# Side-chain choices for a minibinder against a bacterial Knr4/Smi1-like protein

The covered surface of this bacterial Knr4/Smi1-like domain-containing protein combined hydrophobic patches on strands and loops with an acidic loop and an acidic, aromatic tail. A 72-residue minibinder lay across it, mainly through its first and third helices.

Target sequence: MAIYDPKDYEKVINRIQEKVNALHINMGACLSEEAIAAFEACHKVQLPQAYRLFLQKVGNGCEHVFNELESCPCQELAKPFMLDTFWLWEDDDREEELIEADMENKVYRGNIELADKGCGMSYHLIITGKCRGEVWNFADVGVQPCCERQDFLGWFELWLDEGDEADYFKDYVYDEADFE

Starting binder: DDDDDDEKQERLFELLLKMVRKRDEYNEEGGRRRRVRNFSPAYIRSMTPQVLKFYLNLFIQDERRRRERERR

Here is the predicted structure of the unmutated complex.
Amino acid sequence: MAIYDPKDYEKVINRIQEKVNALHINMGACLSEEAIAAFEACHKVQLPQAYRLFLQKVGNGCEHVFNELESCPCQELAKPFMLDTFWLWEDDDREEELIEADMENKVYRGNIELADKGCGMSYHLIITGKCRGEVWNFADVGVQPCCERQDFLGWFELWLDEGDEADYFKDYVYDEADFE
Amino acid sequence: DDDDDDEKQERLFELLLKMVRKRDEYNEEGGRRRRVRNFSPAYIRSMTPQVLKFYLNLFIQDERRRRERERR
Repeated sequence: MAIYDPKDYEKVINRIQEKVNALHINMGACLSEEAIAAFEACHKVQLPQAYRLFLQKVGNGCEHVFNELESCPCQELAKPFMLDTFWLWEDDDREEELIEADMENKVYRGNIELADKGCGMSYHLIITGKCRGEVWNFADVGVQPCCERQDFLGWFELWLDEGDEADYFKDYVYDEADFE
Repeated sequence: DDDDDDEKQERLFELLLKMVRKRDEYNEEGGRRRRVRNFSPAYIRSMTPQVLKFYLNLFIQDERRRRERERR
């Protein structure tokens, strides 16, 4: 289960806390309501509830896994991320100026960077827009939601279960025509 | 088992390399803008399985969208 119903958040957070404890994961200190509210007021946003509760009850960041809230690279958080499906702009055949304008006006806003995975790949949490609360894969050539779409809790729990090799695309099926 | 994982990663490498070469040929034939990122075999070999799957999934989805447009 990758995106949770809010009524289940407490149960999922408790389960995650048990896994964190069992694995001896060193979480950053939990944030107070006041610290989170200050961040939200500064950026004029409300953080997705699943992530907000996680920061208060489990921890603020995890070394080598995801950034502390205040350390996340972020881009115009109050303006919406406009996409709801993948876009490979590297192969978009429109004029470069139009593509660059769409990147600025549709993609590079309304999200925070949770983790940099190298090779041009990172995970971002959507803060504002249609996909608010989802974790997306950002690359220098395009963007896509994680397979089966995930909120922060689902995203982090998959890492707890699978480690650094967590497979956010494990249900993807290839066929021969894709390569002909 | 570790041998199975190595075979899967090698398969992912081969698939991504094949897709990149296919896309390079398509772009050269169409006179399209050159790619911003250079996907050399050495660069692709430096990728983890997770990163290999990210690129592969993105390119295959775009390839399927392109084929659908051409079929119409």

All structures and binding effects here were computed, not measured. Substitutions always refer to the binder, and residues numbered above 72 belong to the target.

## Candidate 1: L58M

L58M was flagged as a predicted affinity loss. Binder Leu58, in helix 3, rested against target Phe86, Leu88, Gly142 and Gln144. Methionine kept those neighbours and reached Val143, but binder Gln61 lost its hydrogen bond to Gln144. Branched leucine may have fitted better than the longer, flexible chain.

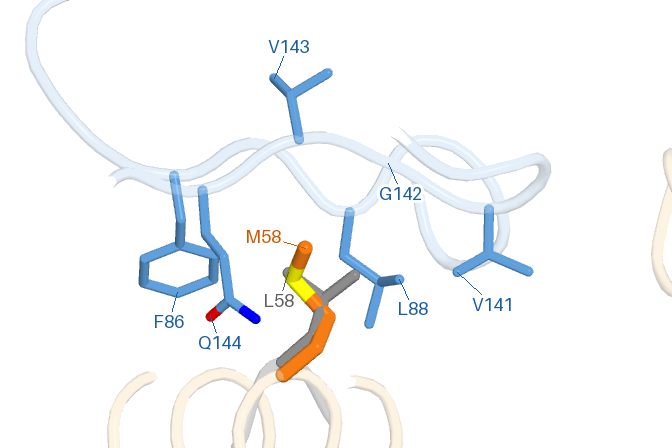
L58M near Phe86, Leu88 and Gln144, with the old side chain gray, the new one orange and target residues blue. Throughout, dashed lines are the polar contacts of just the one model drawn; a bond that most other predictions lack is treated as absent in the text.

## Candidate 2: F59H

Against the running best, F59H lost on predicted binding. Both rings at this helix 3 position touched target Leu88, although polar histidine was probably a poorer partner for leucine. Elsewhere, binder Leu58 gained a backbone hydrogen bond to Gln144, while Lys22 left Phe179.

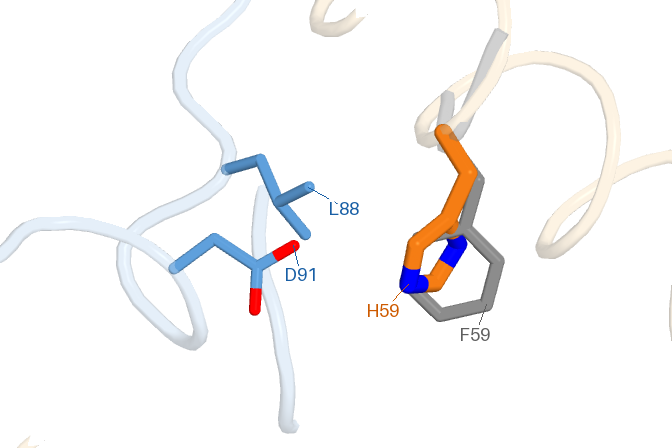
F59H with target Leu88 and Asp91.

## Candidate 3: N27R

Put simply, N27R made the modelled binder stick more tightly. In helix 1, asparagine had made no lasting contact, whereas arginine formed a salt bridge with target Glu90. Its length and positive charge plausibly suited the acidic loop. This candidate became the running best.

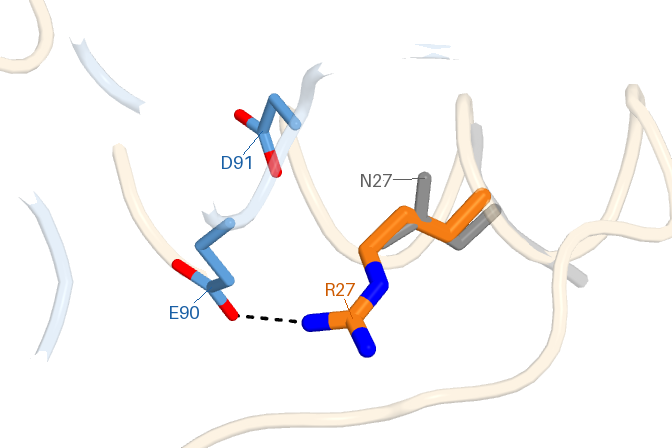
N27R with target Glu90 and Asp91.

## Candidate 4: R23F, Q50A, L58D

Taken together, R23F, Q50A and L58D appeared to strongly disfavor predicted binding. The candidate could not be placed reliably on the target. Previously, Arg23 in helix 1 had paired with target Asp91, Gln50 in helix 3 had hydrogen-bonded to Tyr123 and the Ala166 backbone, and Leu58 had occupied its hydrophobic site. Burying aspartate there would probably be costly, but no substitution was isolated.

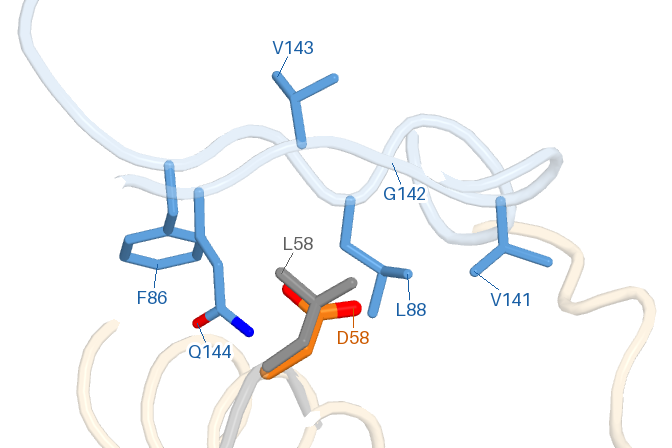
L58D, laid onto the earlier design's pose, near target Phe86, Leu88 and Gln144.

## Candidate 5: R27N, K53Q, R65E

For R27N, K53Q and R65E, computed binding was lower. Reverting position 27 removed the Glu90 salt bridge. In helix 3, Gln53 replaced lysine's salt bridge to target Asp167 with a hydrogen bond, and Glu65 still touched Phe86. Each substitution made the binder less positive, which probably suited this acidic target poorly.

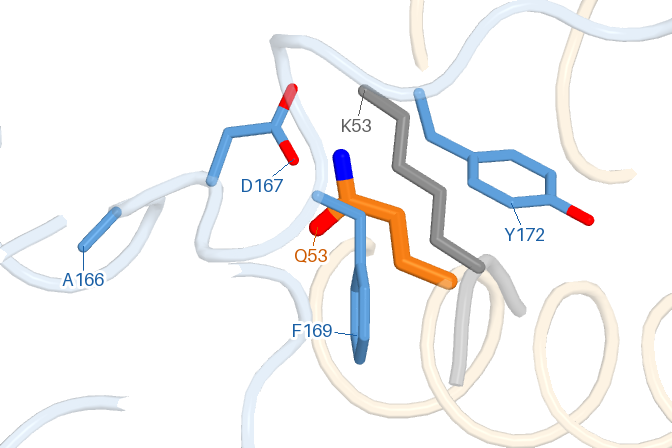
K53Q with target Asp167, Phe169 and Tyr172.

## Candidate 6: I60V

There was reason to expect that I60V made binding neither stronger nor weaker. Like isoleucine, valine in helix 3 nestled against target Tyr172, Tyr174, Asp178 and Phe179, suggesting that the extra carbon was dispensable. The running best kept Ile60.

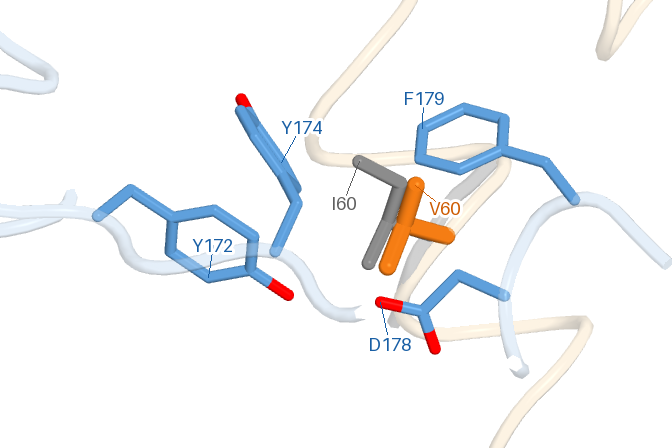
I60V with target Tyr172, Tyr174, Asp178 and Phe179.

## Candidate 7: L56W

L56W drew a flag for a large predicted affinity loss. Leucine in helix 3 had touched target Phe179, while tryptophan lay against Tyr172 and Tyr174 instead. Binder Met47 also lost Cys119, and Tyr55 lost Ala139, so the bulky ring may have disturbed how the binder sat.

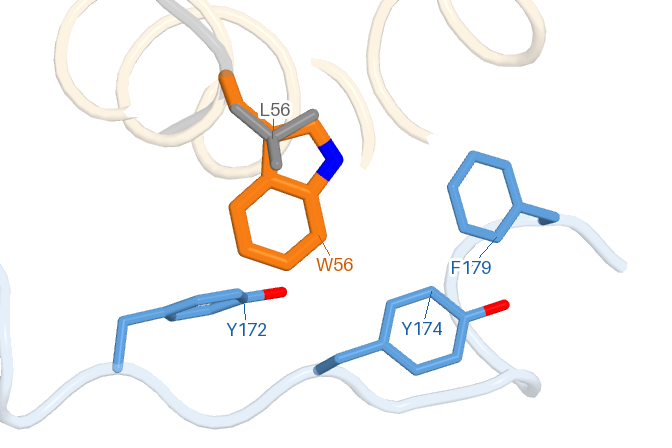
L56W with target Tyr172, Tyr174 and Phe179.

## Candidate 8: R33M, F39V, R64G

Against the running best, R33M, F39V and R64G lost heavily on predicted binding. In the binder's loop, Met33 gave up arginine's salt bridge to target Glu96, while Val39 stayed on Val141 and added a backbone hydrogen bond to Glu90. Gly64 lost arginine's links to Asp178 and the Val173 backbone, and may have loosened helix 3. The individual costs remained unknown.

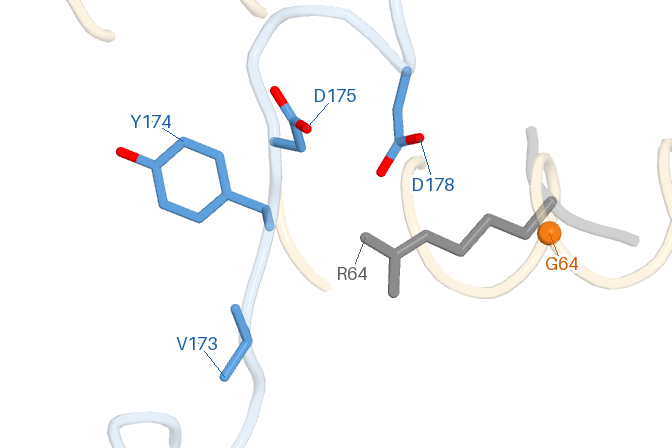
R64G with target Val173, Asp175 and Asp178.

## Candidate 9: K22A

In short, K22A was predicted to loosen the binder's grip. From helix 1, lysine had hydrogen-bonded to the backbones of target Asp178 and Glu180 and leaned on Phe179 and Glu180. Alanine kept none of this, presumably being too short to hold the tail.

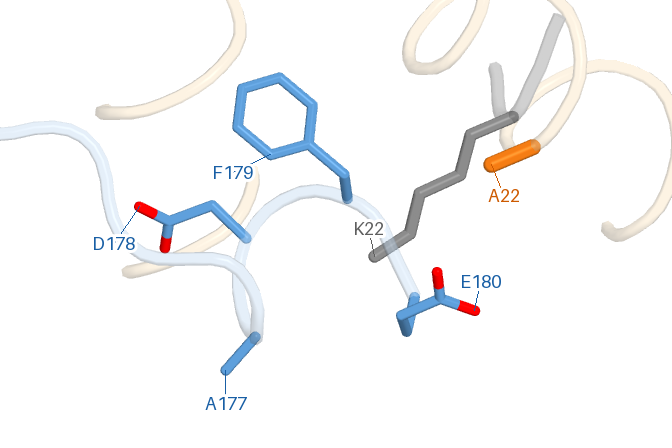
K22A with target Asp178, Phe179 and Glu180.

## Candidate 10: V36I

Taken on its own, V36I appeared to disfavor binding in the model. Valine in the binder's loop had sat against target Asp140, whereas isoleucine only grazed Asp140 and Glu90. Extra hydrophobic bulk apparently offered little among these acids.

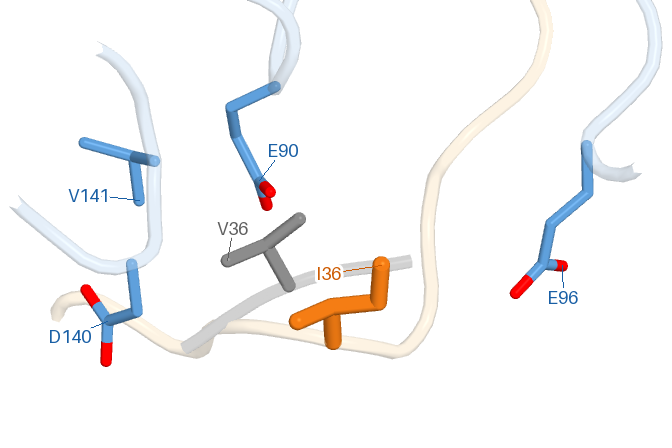
V36I with target Glu90, Glu96 and Asp140.

## Candidate 11: M19I, V51A, Q61M

For M19I, V51A and Q61M, predicted binding fell. Ile19 in helix 1 kept target Phe179 but lost Asp178. In helix 3, Ala51 touched Cys119, which valine had only brushed. Met61 stayed on Phe86 but lacked glutamine's hydrogen bond to Gln144, one possible contributor to the shared loss.

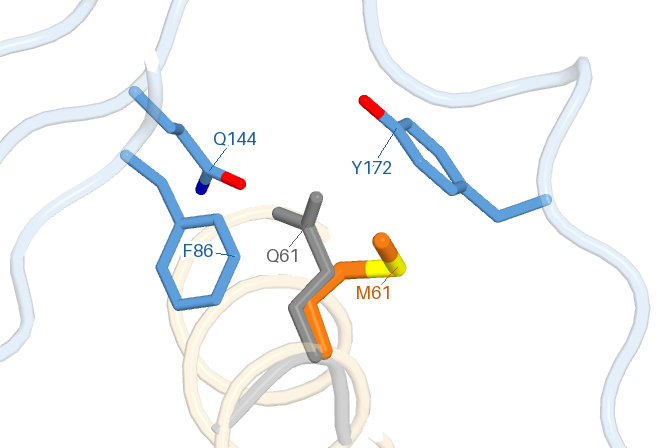
Q61M with target Phe86, Gln144 and Tyr172.

## Candidate 12: R67V

R67V was expected to leave binding about as strong as before. Late in helix 3, arginine had contacted target Ala177 and formed a salt bridge with Asp178, while valine made no stable contact. That bridge may have been redundant, since binder Arg64 also paired with Asp178. Arg67 was retained.

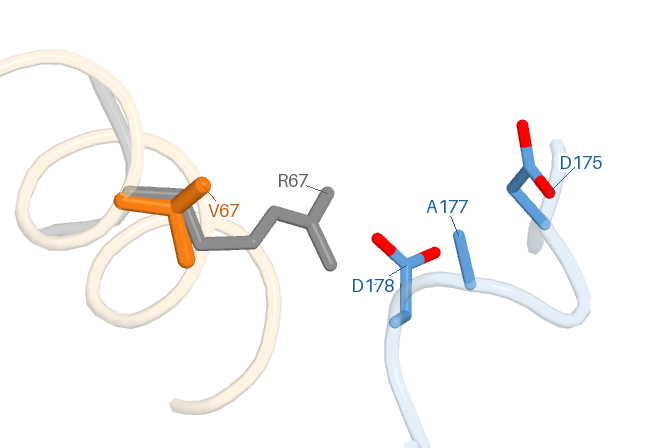
R67V with target Ala177 and Asp178.

## Candidate 13: F54L

F54L was flagged as making little difference to predicted affinity. Leucine in helix 3 preserved side-chain contacts with target Met121, Asn137 and Phe169, though not Ala139 or Gln144. The backbone hydrogen bond to Gln144 survived. An aromatic ring seemed optional here, but the running best kept Phe54.

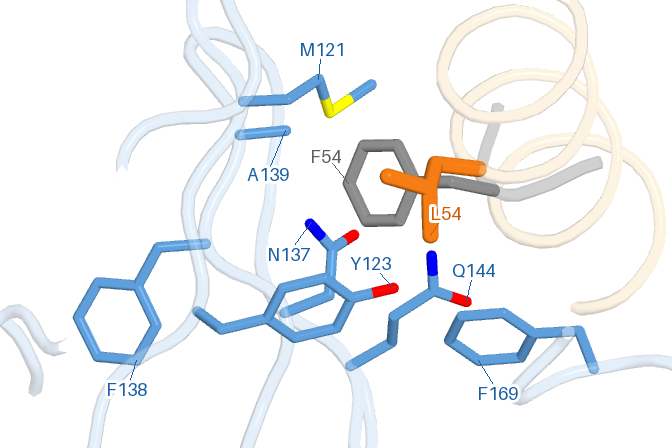
F54L with target Met121, Asn137, Ala139 and Phe169.

## Candidate 14: R35P, V36K, E63D

Against the running best, R35P, V36K and E63D won on predicted binding, and all were carried forward. In the loop, Pro35 touched target Glu90, where arginine had touched Ile99. Lys36 traded valine's Asp140 contact for salt bridges with Glu96 and Glu100 and a backbone hydrogen bond to Glu90. In helix 3, Asp63 sat near the like-charged Asp178, which glutamate had hardly reached. Binder Arg27 also engaged Asp91 and Asp93. Charge pairing plausibly helped, although no substitution was tested alone.

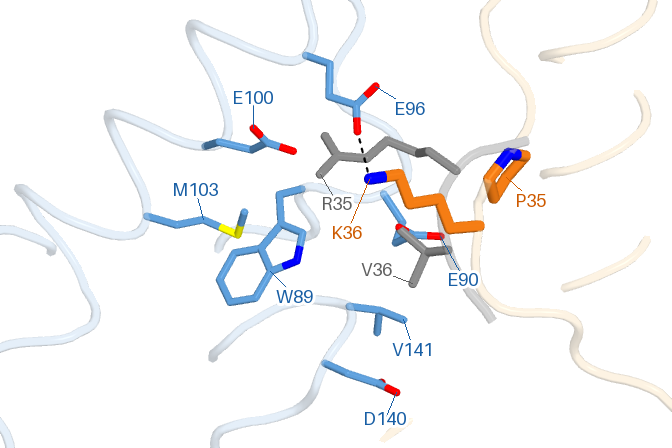
R35P and V36K with target Glu90, Glu96, Glu100 and Asp140.

## Candidate 15: K22A, R32A, K53L

Put plainly, K22A, R32A and K53L made the modelled binder stick far less tightly. Ala22 again released the target's tail, and Ala32 in the loop lost arginine's salt bridge to Asp93. Leu53 touched Phe169 instead of pairing with Asp167. K22A alone had already hurt the prediction, and removing further positive charges probably compounded that.

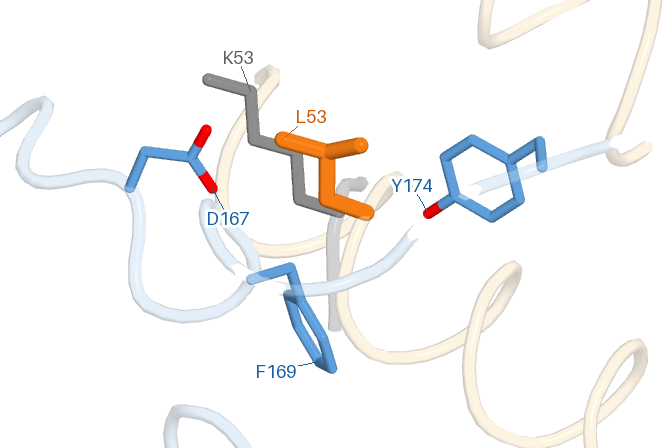
K53L with target Asp167, Phe169 and Tyr174.

## Candidate 16: L58T

By itself, L58T appeared to sharply disfavor computed binding. Threonine kept target Leu88 and hydrogen-bonded to Gln144, but lost leucine's packing against Phe86, Gly142 and Gln144. Together with the methionine result, this suggested a site sensitive to both hydrophobicity and shape.

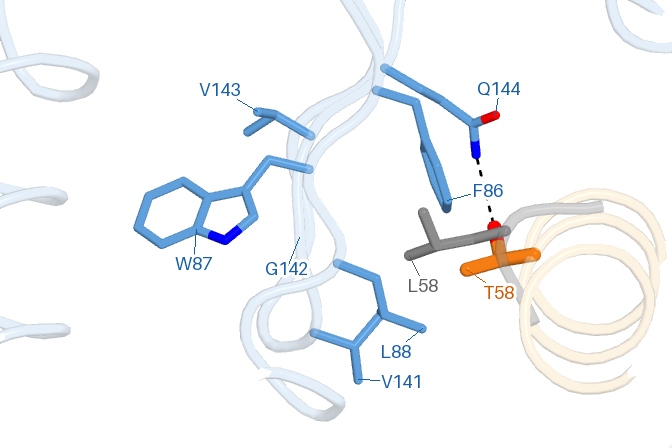
L58T with target Phe86, Leu88, Gly142 and Gln144.

## Candidate 17: D62H

For D62H, predicted binding was higher, and the substitution was kept. Aspartate in helix 3 had placed its negative charge beside target Asp91. Histidine still touched Leu88 and Asp91, but hydrogen-bonded to Asp91's side chain and backbone, probably turning repulsion into attraction. Binder Tyr26 also gained a hydrogen bond to Asp93.

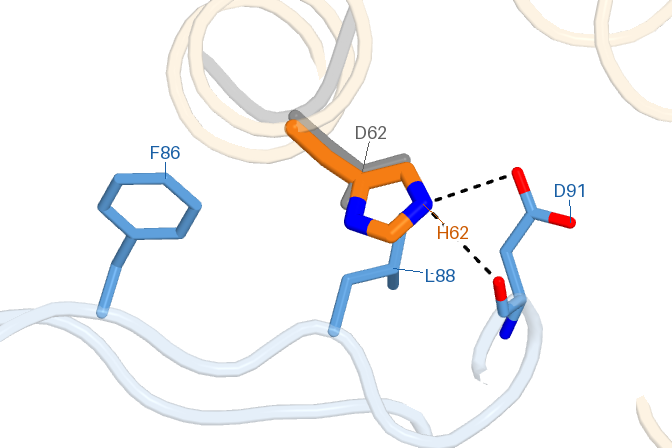
D62H with target Phe86, Leu88 and Asp91.

## What the predictions favor

Candidate 17 was the overall best, carrying N27R, R35P, V36K, D62H and E63D. Its predicted binding was far better than the starting binder's, and its interface was modelled with confidence.

Final binder: DDDDDDEKQERLFELLLKMVRKRDEYREEGGRRRPKRNFSPAYIRSMTPQVLKFYLNLFIQHDRRRRERERR

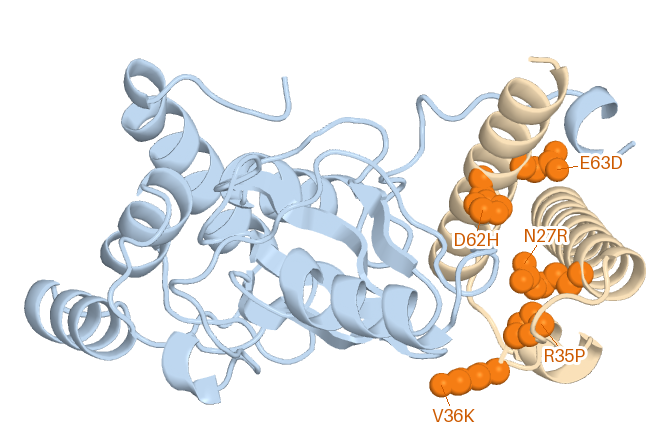
The final complex, with the target pale blue, the binder pale orange and side chains that differ from the start as orange spheres.

The predictions favored a closely fitted hydrophobic core on helix 3: Leu58 against target Phe86 and Leu88, Phe59 against Leu88, and leucine rather than tryptophan at 56. Binder positions 54 and 60 tolerated somewhat smaller hydrophobic side chains, and Arg67 seemed dispensable.

Around that core, they favored positive charges and hydrogen-bond donors: Arg27 and His62 at the target's acidic loop, and Lys22 at its tail. Binder Arg32, Arg33, Lys36, Lys53 and Arg64 fitted the same pattern, though only on evidence from combined substitutions.

The changes to avoid, on these predictions, were reshaping position 58 or making it polar, putting histidine at 59, crowding 56, placing an acid beside target Asp91, and stripping the basic side chains that held the acidic rim.